The target is a thiamine pyrophosphate enzyme TPP-binding domain-containing protein from Burkholderiales.

Target sequence: MNLGHACAAIAAARKSLCPQAPLVATMSAQFVFDMLGEKERRIDSVPLMGGAAGLGLGIALAQPELPVIVVDGDASLLMELGGLVTVAHNKPRHFVHFVVHNSAQFNGLINLPTAGSEPTCDFGGMARAAGYDEVHRIDSIEALSAMLPTILSQQGTTFVDLVVAADPRRVGPEAPQPLLPELQFVRMRHAVRQLRSTLNG

Starting nanobody, numbered sequentially rather than by an antibody scheme: QLQLVESGGGLVQAGGSMRLSCAASRNVDDDIEGWHRQAPGKQRELVAKILVDYIDLADSVKGRFTISRDNTKNTVYLQMNSLKVEDTAVYYCAALNYEKRQEYWGQGTQVTVSS

Predicted starting complex, target first:
């Protein structure tokens, strides 16, 4: 299963089952959702690594009747691992936390291996110990597509360790890098304003 | 280095059906594929896109158009039913590689719907 296919499956399920659910994404997932054109009710945790779960939690507490979907990275989760305890302690009514487990952090145009990249790193076990209600580990597109209706309908906190292939990043004309907006904070400000307007009127 | 070749356009009566095909020069299973159209005097607009289970259709064509893939032929199809005069446009096939962030476009095929 690759990142693009995983994000496409999540986007398809959200569109069909809970199109009102706010979507919080980290950098790699952000780029896939941008290319898919998934613009509605979206906020990205860029440039702050580790912020995705916290942003999602804030939305879930402000709008307790809405499901909230977070698509986090493994390196991002490790930078704010205590965030699992914070989410579980606040007990949001409908919080779905995907962690893309790709065994790499993309930074400076190269993939950097992370401690969480080892097959034995049990993110699901960490989430369960922190107090998440439901935990899944998924490593195929077929399993993801089959489980998404259940995962998106579960009440309370759901954690999904989403095992994907590492992104084979290259540099050069045949693999142009994404334009990293110097205006990442401006983008986040506009996304927050748009989401607040949509949710509160 | 990806080449996209559209086929299946032409003249059709209102209420009729037409199927557009887009053949890719290589495997595109991991690309976001789609169809866009440009009517005279208007901007190019998205008609449909597909990646795996993700399908997005423009509101103006929902219920009338269907997008599908045949991965064994590296081909994307646009089935257009219940055609209206307003559907008259040049239709472009597109593929977006999300890993390379590269866009590829076909040359376009004319679809003309007569009343």
């Amino acid at each position: 299963m690759n990142l693009g296919h995983a994000c496409a499956a999540i986007a398809a399920a959200r569109k069909s089952l809970c199109p009102q659910a706010p979507l919080v994404a980290t950098m790699s997932a952000q780029f896939v959702f941008d290319m898919l054109g998934e613009k509605e009710r979206r906020i990205d945790s860029v440039p702050l690594m580790g912020g995705a779960a916290g942003l999602g939690l804030g939305i879930a507490l402000a709008q307790p009747e809405l499901p909230v979907i977070v698509v986090d990275g493994d390196a991002s989760l490790l930078m704010e691992l205590g965030g699992l305890v914070t989410v579980a302690h606040n007990k949001p009514r409908h919080f779905v936390h995907f962690v893309v487990h790709n065994s790499a952090q993309f930074n400076g145009l190269i993939n950097l291996p992370t401690a969480g990249s080892e097959p034995t790193c049990d993110f699901g076990g960490m989430a369960r110990a922190a107090g998440y209600d439901e935990v899944h580990r998924i490593d195929s597109i077929e399993a993801l597509s089959a489980m998404l209706p259940t995962i998106l309908s579960q009440q309370g906190t759901t954690f999904v360790d989403l095992v994907v292939a590492a992104d084979p990043r290259r540099v050069g004309p045949e693999a142009p890098q994404p334009l990293l907006p110097e205006l990442q904070f401006v983008r986040m400000r506009h996304a927050v304003r748009q989401l607040r307007s949509t949710l509160n009127g | 280095q990806l080449q996209l070749v559209e086929s299946g356009g032409g003249l059709v009566q209102a209420g009729g059906s037409m199927r557009l095909s887009c053949a890719a020069s290589r495997n595109v299973d991991d690309d976001i594929e789609g169809w866009h159209r440009q009517a005279p005097g208007k901007q190019r607009e998205l008609v449909a896109k597909i990646l795996v289970d993700y399908i997005d259709l423009a509101d103006s064509v929902k219920g009338r158009f269907t997008i599908s893939r045949d991965n064994t032929k590296n081909t994307v199809y646009l089935q257009m039913n219940s055609l209206k005069v307003e559907d008259t446009a040049v239709y472009y096939c597109a593929a977006l590689n999300y890993e390379k962030r590269q866009e590829y476009w076909g040359q376009g095929t004319q679809v003309t719907v007569s009343s």

Every structure and binding outcome here comes from computation, not from experiment.

What does L96Q do to the binder's CDR3, where L96 rests against the target's M35?

The predicted effect is neutral, and the starting design remains the incumbent, the best so far and the base for the next swap. Glutamine also lies against M35, while binder Y98 picks up target V32. This contact apparently does not require a fully hydrophobic side chain.

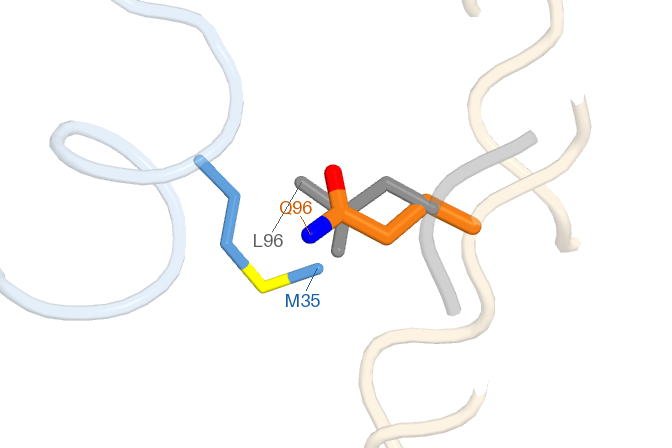
L96Q beside target M35, with the old side chain in gray, the new one in orange and the target in blue. These views use one predicted model apiece and draw its polar contacts as dashes; some don't hold up in repeat predictions, and the text doesn't count them.

Binder D30, in CDR1, hydrogen-bonds to target N2 and H5. How does D30G fare?

The predicted effect is strongly negative, and the candidate is dropped. Its modelled placement on the target is too uncertain to give new contacts. Glycine has no side chain to make those hydrogen bonds and may also loosen the loop, and either could account for the loss.

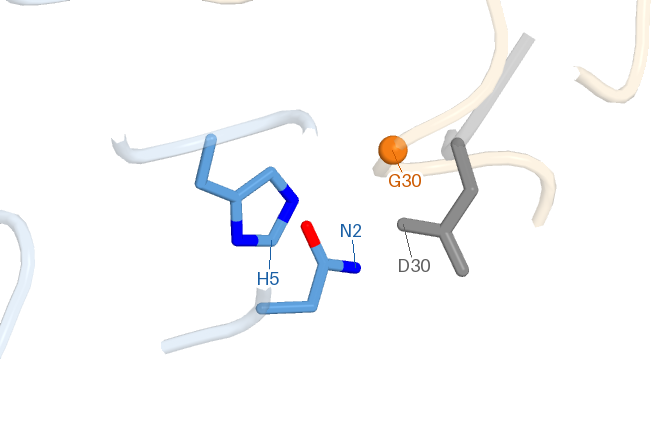
D30G with target N2 and H5.

What comes of D53Y, which replaces a CDR2 aspartate hydrogen-bonded to target S145?

Little changes in the prediction, so the incumbent stays. The tyrosine leans on target I141 and S145 without the hydrogen bond, and binder K49 stops packing against target L36. The gains and losses may simply cancel.

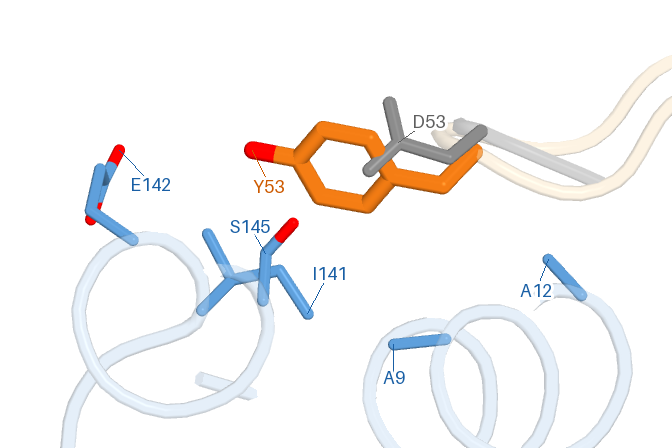
D53Y among target A9, A12, I141, E142 and S145.

In CDR3, R101 lies against target F31 and P178. What happens with R101Q?

This swap has a neutral predicted effect and is not kept. The shorter glutamine only grazes target F31, M35 and P178, which suggests that the arginine's packing there contributes little.

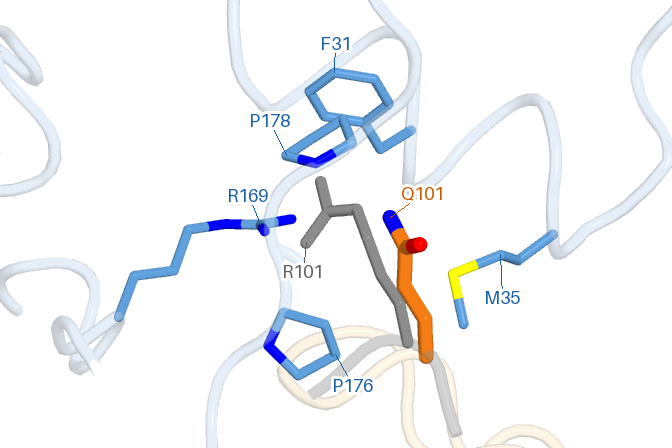
R101Q near target F31, M35, P176 and P178.

How about L96S, a small polar residue in place of the leucine touching target M35?

The predicted effect is negligible, and leucine stays. Serine hardly reaches M35, while binder Y98 gains contact with target L3 and V32 and loses its hydrogen bond to target N2. Together with L96Q, this suggests that position 96 is permissive, though the changes at Y98 may offer some compensation.

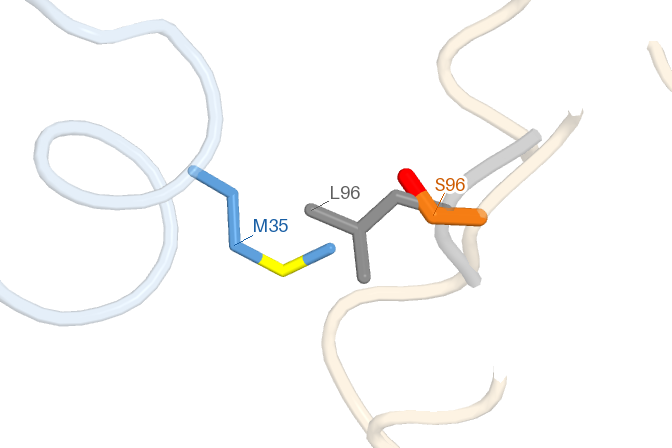
L96S next to target M35.

D56 in CDR2 forms a salt bridge with target K15. What does reversing its charge with D56R do?

The predicted effect is positive, and this candidate becomes the incumbent. Arginine sits near the like charge of K15, but it forms a salt bridge with target E38, lies against target G37 and hydrogen-bonds to that glycine's backbone. Elsewhere, binder L51 gains contact with target H5, and binder K49 loses its hydrogen bond to the backbone of target L36. A longer hydrogen-bond donor probably suits this acidic loop better than a short, negatively charged side chain does.

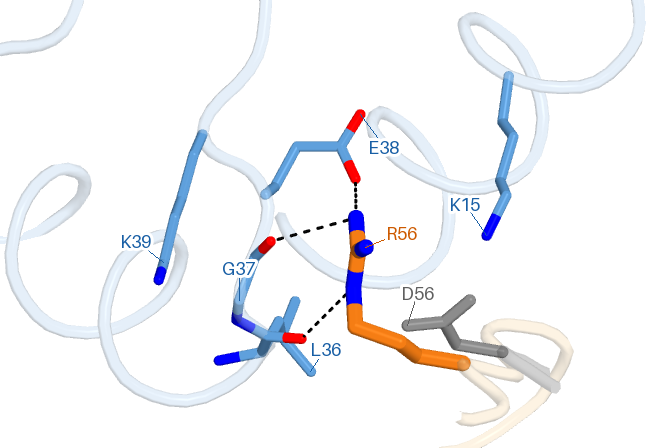
D56R with target K15, L36, G37, E38 and K39.

What about Y98I, at a CDR3 tyrosine that in the incumbent rests on target M35?

Here the predicted effect is large and positive, so Y98I is carried forward along with D56R. Isoleucine rests on the same M35, and the contacts alone do not explain the gain. One possibility is that a wholly nonpolar side chain settles beside the methionine more easily than one with a hydroxyl to accommodate.

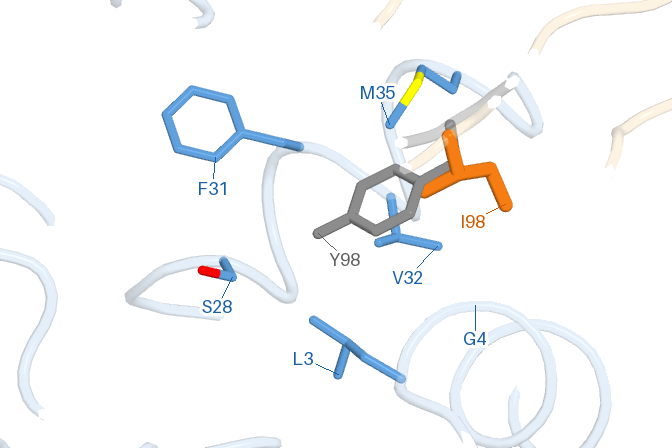
Y98I among target L3, G4, F31, V32 and M35.

Binder V52, in CDR2, touches target H5. What follows from V52L?

The swap joins the incumbent, its predicted effect being positive. Leucine keeps the H5 contact and also reaches target I141. Its extra length probably lets it span the gap between these helical residues and bury more nonpolar surface.

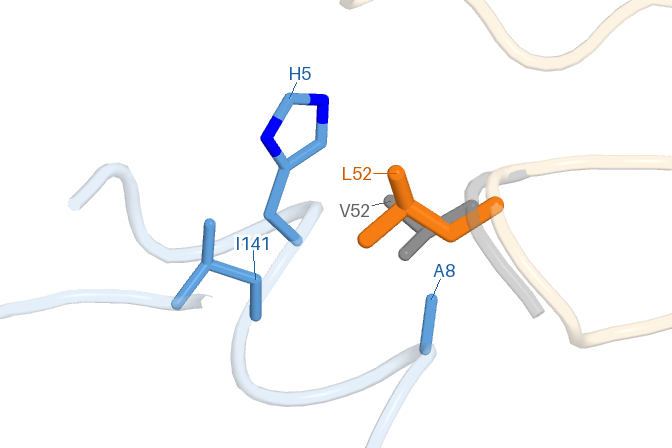
V52L with target H5, A8 and I141.

E99 in CDR3 sits close to the like charge of target D167. How does E99F turn out?

The predicted effect is negative, and glutamate stays. Phenylalanine removes the charge pairing and lies against target N2 and D167, so the contacts give no obvious reason for the loss. Perhaps a bulky hydrophobic ring is poorly placed among polar groups that would otherwise be hydrated.

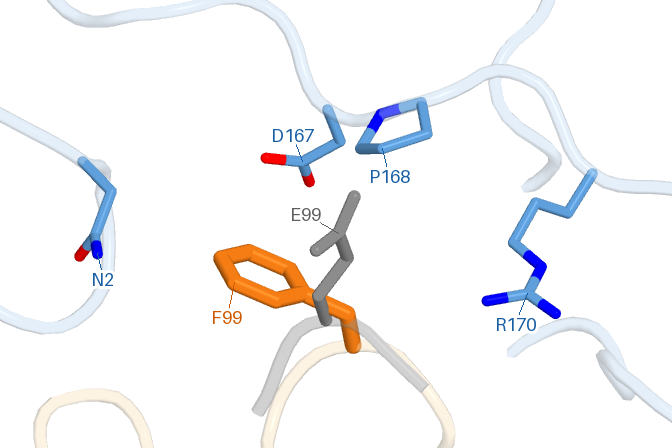
E99F near target N2, D167, P168 and R170.

What is the result of N97D, at a CDR3 asparagine with no lasting contact to the target?

It is neutral in the prediction and is not adopted. Aspartate finds no stable partner on the target either, so the added charge probably lies too far away to matter.

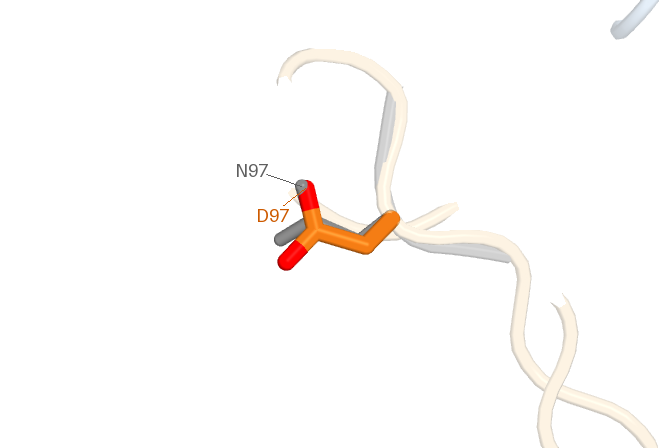
N97D, with no target residue near enough to draw.

In the incumbent, R56 forms salt bridges with target E38 and E40, touches G37, hydrogen-bonds to its backbone and sits near K15. What does R56Q change?

The predicted effect is neutral, and arginine is retained. Glutamine gives up the salt bridges but keeps the G37 hydrogen bond. Binder K49 regains its bond to the backbone of target L36, and binder E99 is no longer close to target D167. The earlier gain at position 56 may therefore owe more to losing aspartate or reaching G37 than to the salt bridges.

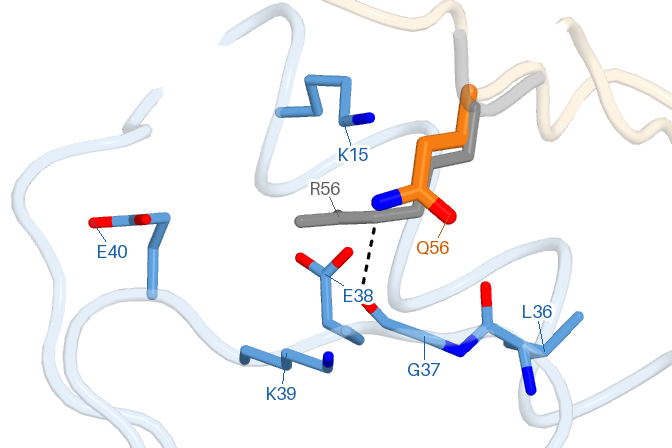
R56Q with target K15, G37, E38 and E40.

Binder K100, in CDR3, only brushes target E174, A175 and P176. How does K100T compare?

With no appreciable predicted effect, it leaves the incumbent in place. Threonine skims target E174 and P176 just as lightly, which suggests that the lysine's charge was doing little at this edge of the interface.

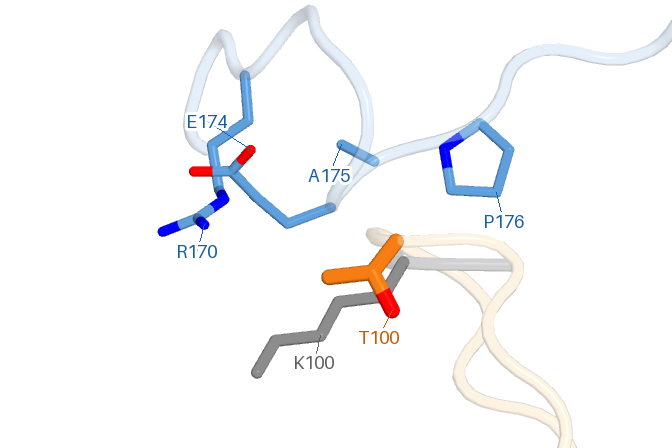
K100T near target R170, E174, A175 and P176.

What happens when I98F puts a ring in place of the CDR3 isoleucine lying on target M35?

The predicted effect is neutral, so isoleucine stays. Phenylalanine touches target N2, G4 and H5 as well as M35, and the backbone of binder E99 gains a hydrogen bond to target R170. Broader contact brings no computed advantage here. Since phenylalanine matches isoleucine, tyrosine's drawback was more likely its hydroxyl than its ring, although the two rings were modelled in slightly different binders.

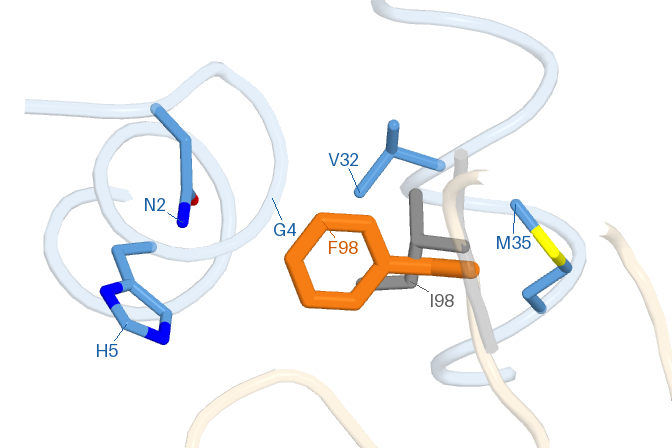
I98F among target N2, G4, H5, V32 and M35.

Binder D30 still hydrogen-bonds to target N2 and H5. Where does D30Q leave the design?

The candidate comes out level in the prediction, and aspartate is kept. Glutamine holds the bond to N2 and lets go of H5. Set beside the glycine result on the starting design, this suggests that the position needs a side chain, plausibly one that can bond to N2, more than it needs a negative charge.

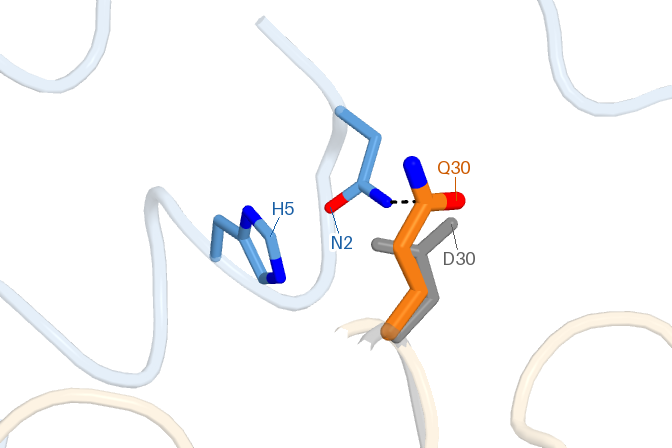
D30Q with target N2 and H5.

What about R56K, another positive residue in place of the arginine that engages target G37, E38 and E40?

Its predicted effect is neutral, and the incumbent holds. Lysine lies against G37 and hydrogen-bonds to its backbone without forming the salt bridges. Arginine, glutamine and lysine all share that bond and fare alike, which supports the idea that ion pairing is secondary here.

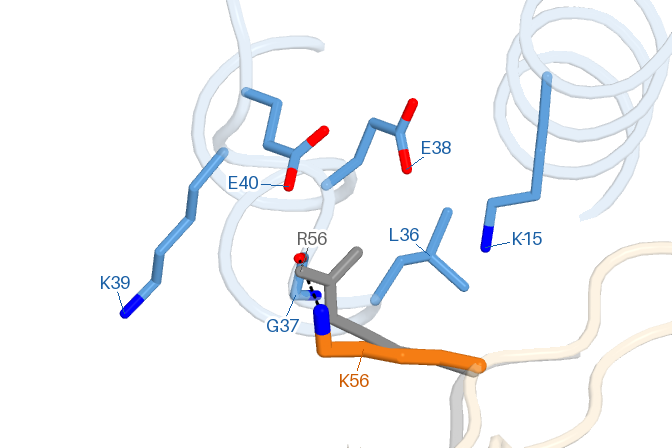
R56K with target K15, G37, E38 and E40.

I55 in CDR2 hydrogen-bonds to target K15 through its own backbone. What does I55Q do?

The prediction hardly moves, and the swap is left out. Glutamine makes the same backbone bond, probably because a main-chain contact depends little on the side chain attached.

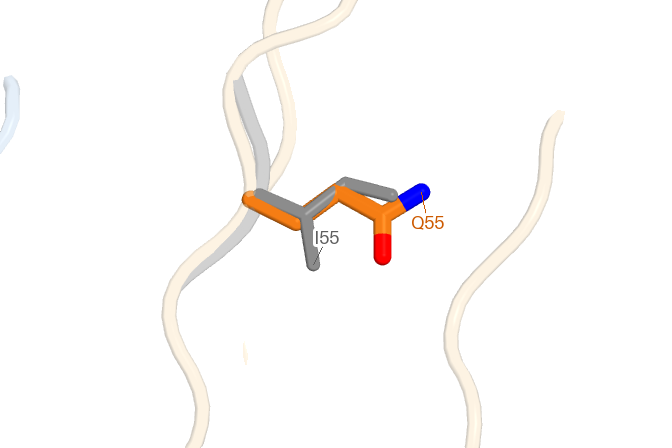
I55Q, with no target residue close enough to be shown.

Which design comes out best overall?

It is the one carrying V52L+D56R+Y98I. Relative to the start, the predicted effect is strongly positive, and the interface is modelled with confidence.

Final sequence: QLQLVESGGGLVQAGGSMRLSCAASRNVDDDIEGWHRQAPGKQRELVAKILLDYIRLADSVKGRFTISRDNTKNTVYLQMNSLKVEDTAVYYCAALNIEKRQEYWGQGTQVTVSS

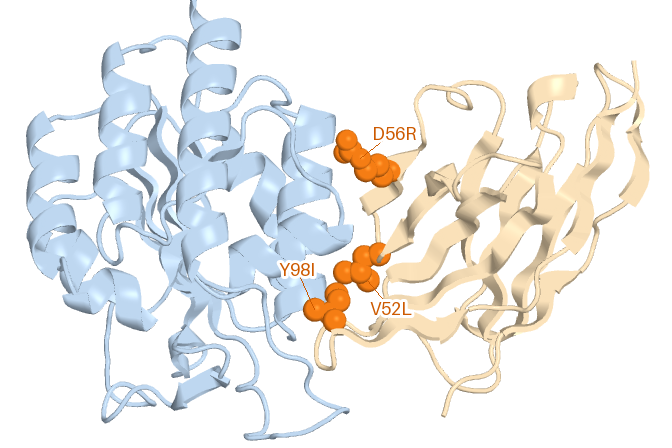
The whole final complex, with the target in pale blue, the binder in pale orange and the side chains that differ from the start as orange spheres.

What does this target want from a binder?

The predictions favor nonpolar side chains against the target's helices: isoleucine or phenylalanine at binder position 98 on M35, and leucine at 52 spanning H5 and I141. They also favor polar partners nearby, with aspartate or glutamine at binder position 30 bonding to target N2, and arginine, lysine or glutamine at 56 bonding to the backbone of target G37. Binder I32, K49, L51 and Y54 gather around target L36 in the model, but they were never swapped, so their importance is untested. Binder positions 53, 55, 96, 97, 100 and 101 tolerate the swaps tried without benefiting from them.

The predictions disfavor glycine at binder position 30, aspartate at 56, tyrosine at 98 and phenylalanine at 99. Extra contacts and salt bridges do not by themselves raise predicted binding, and what seems to count is a side chain whose length and polarity suit the patch it faces.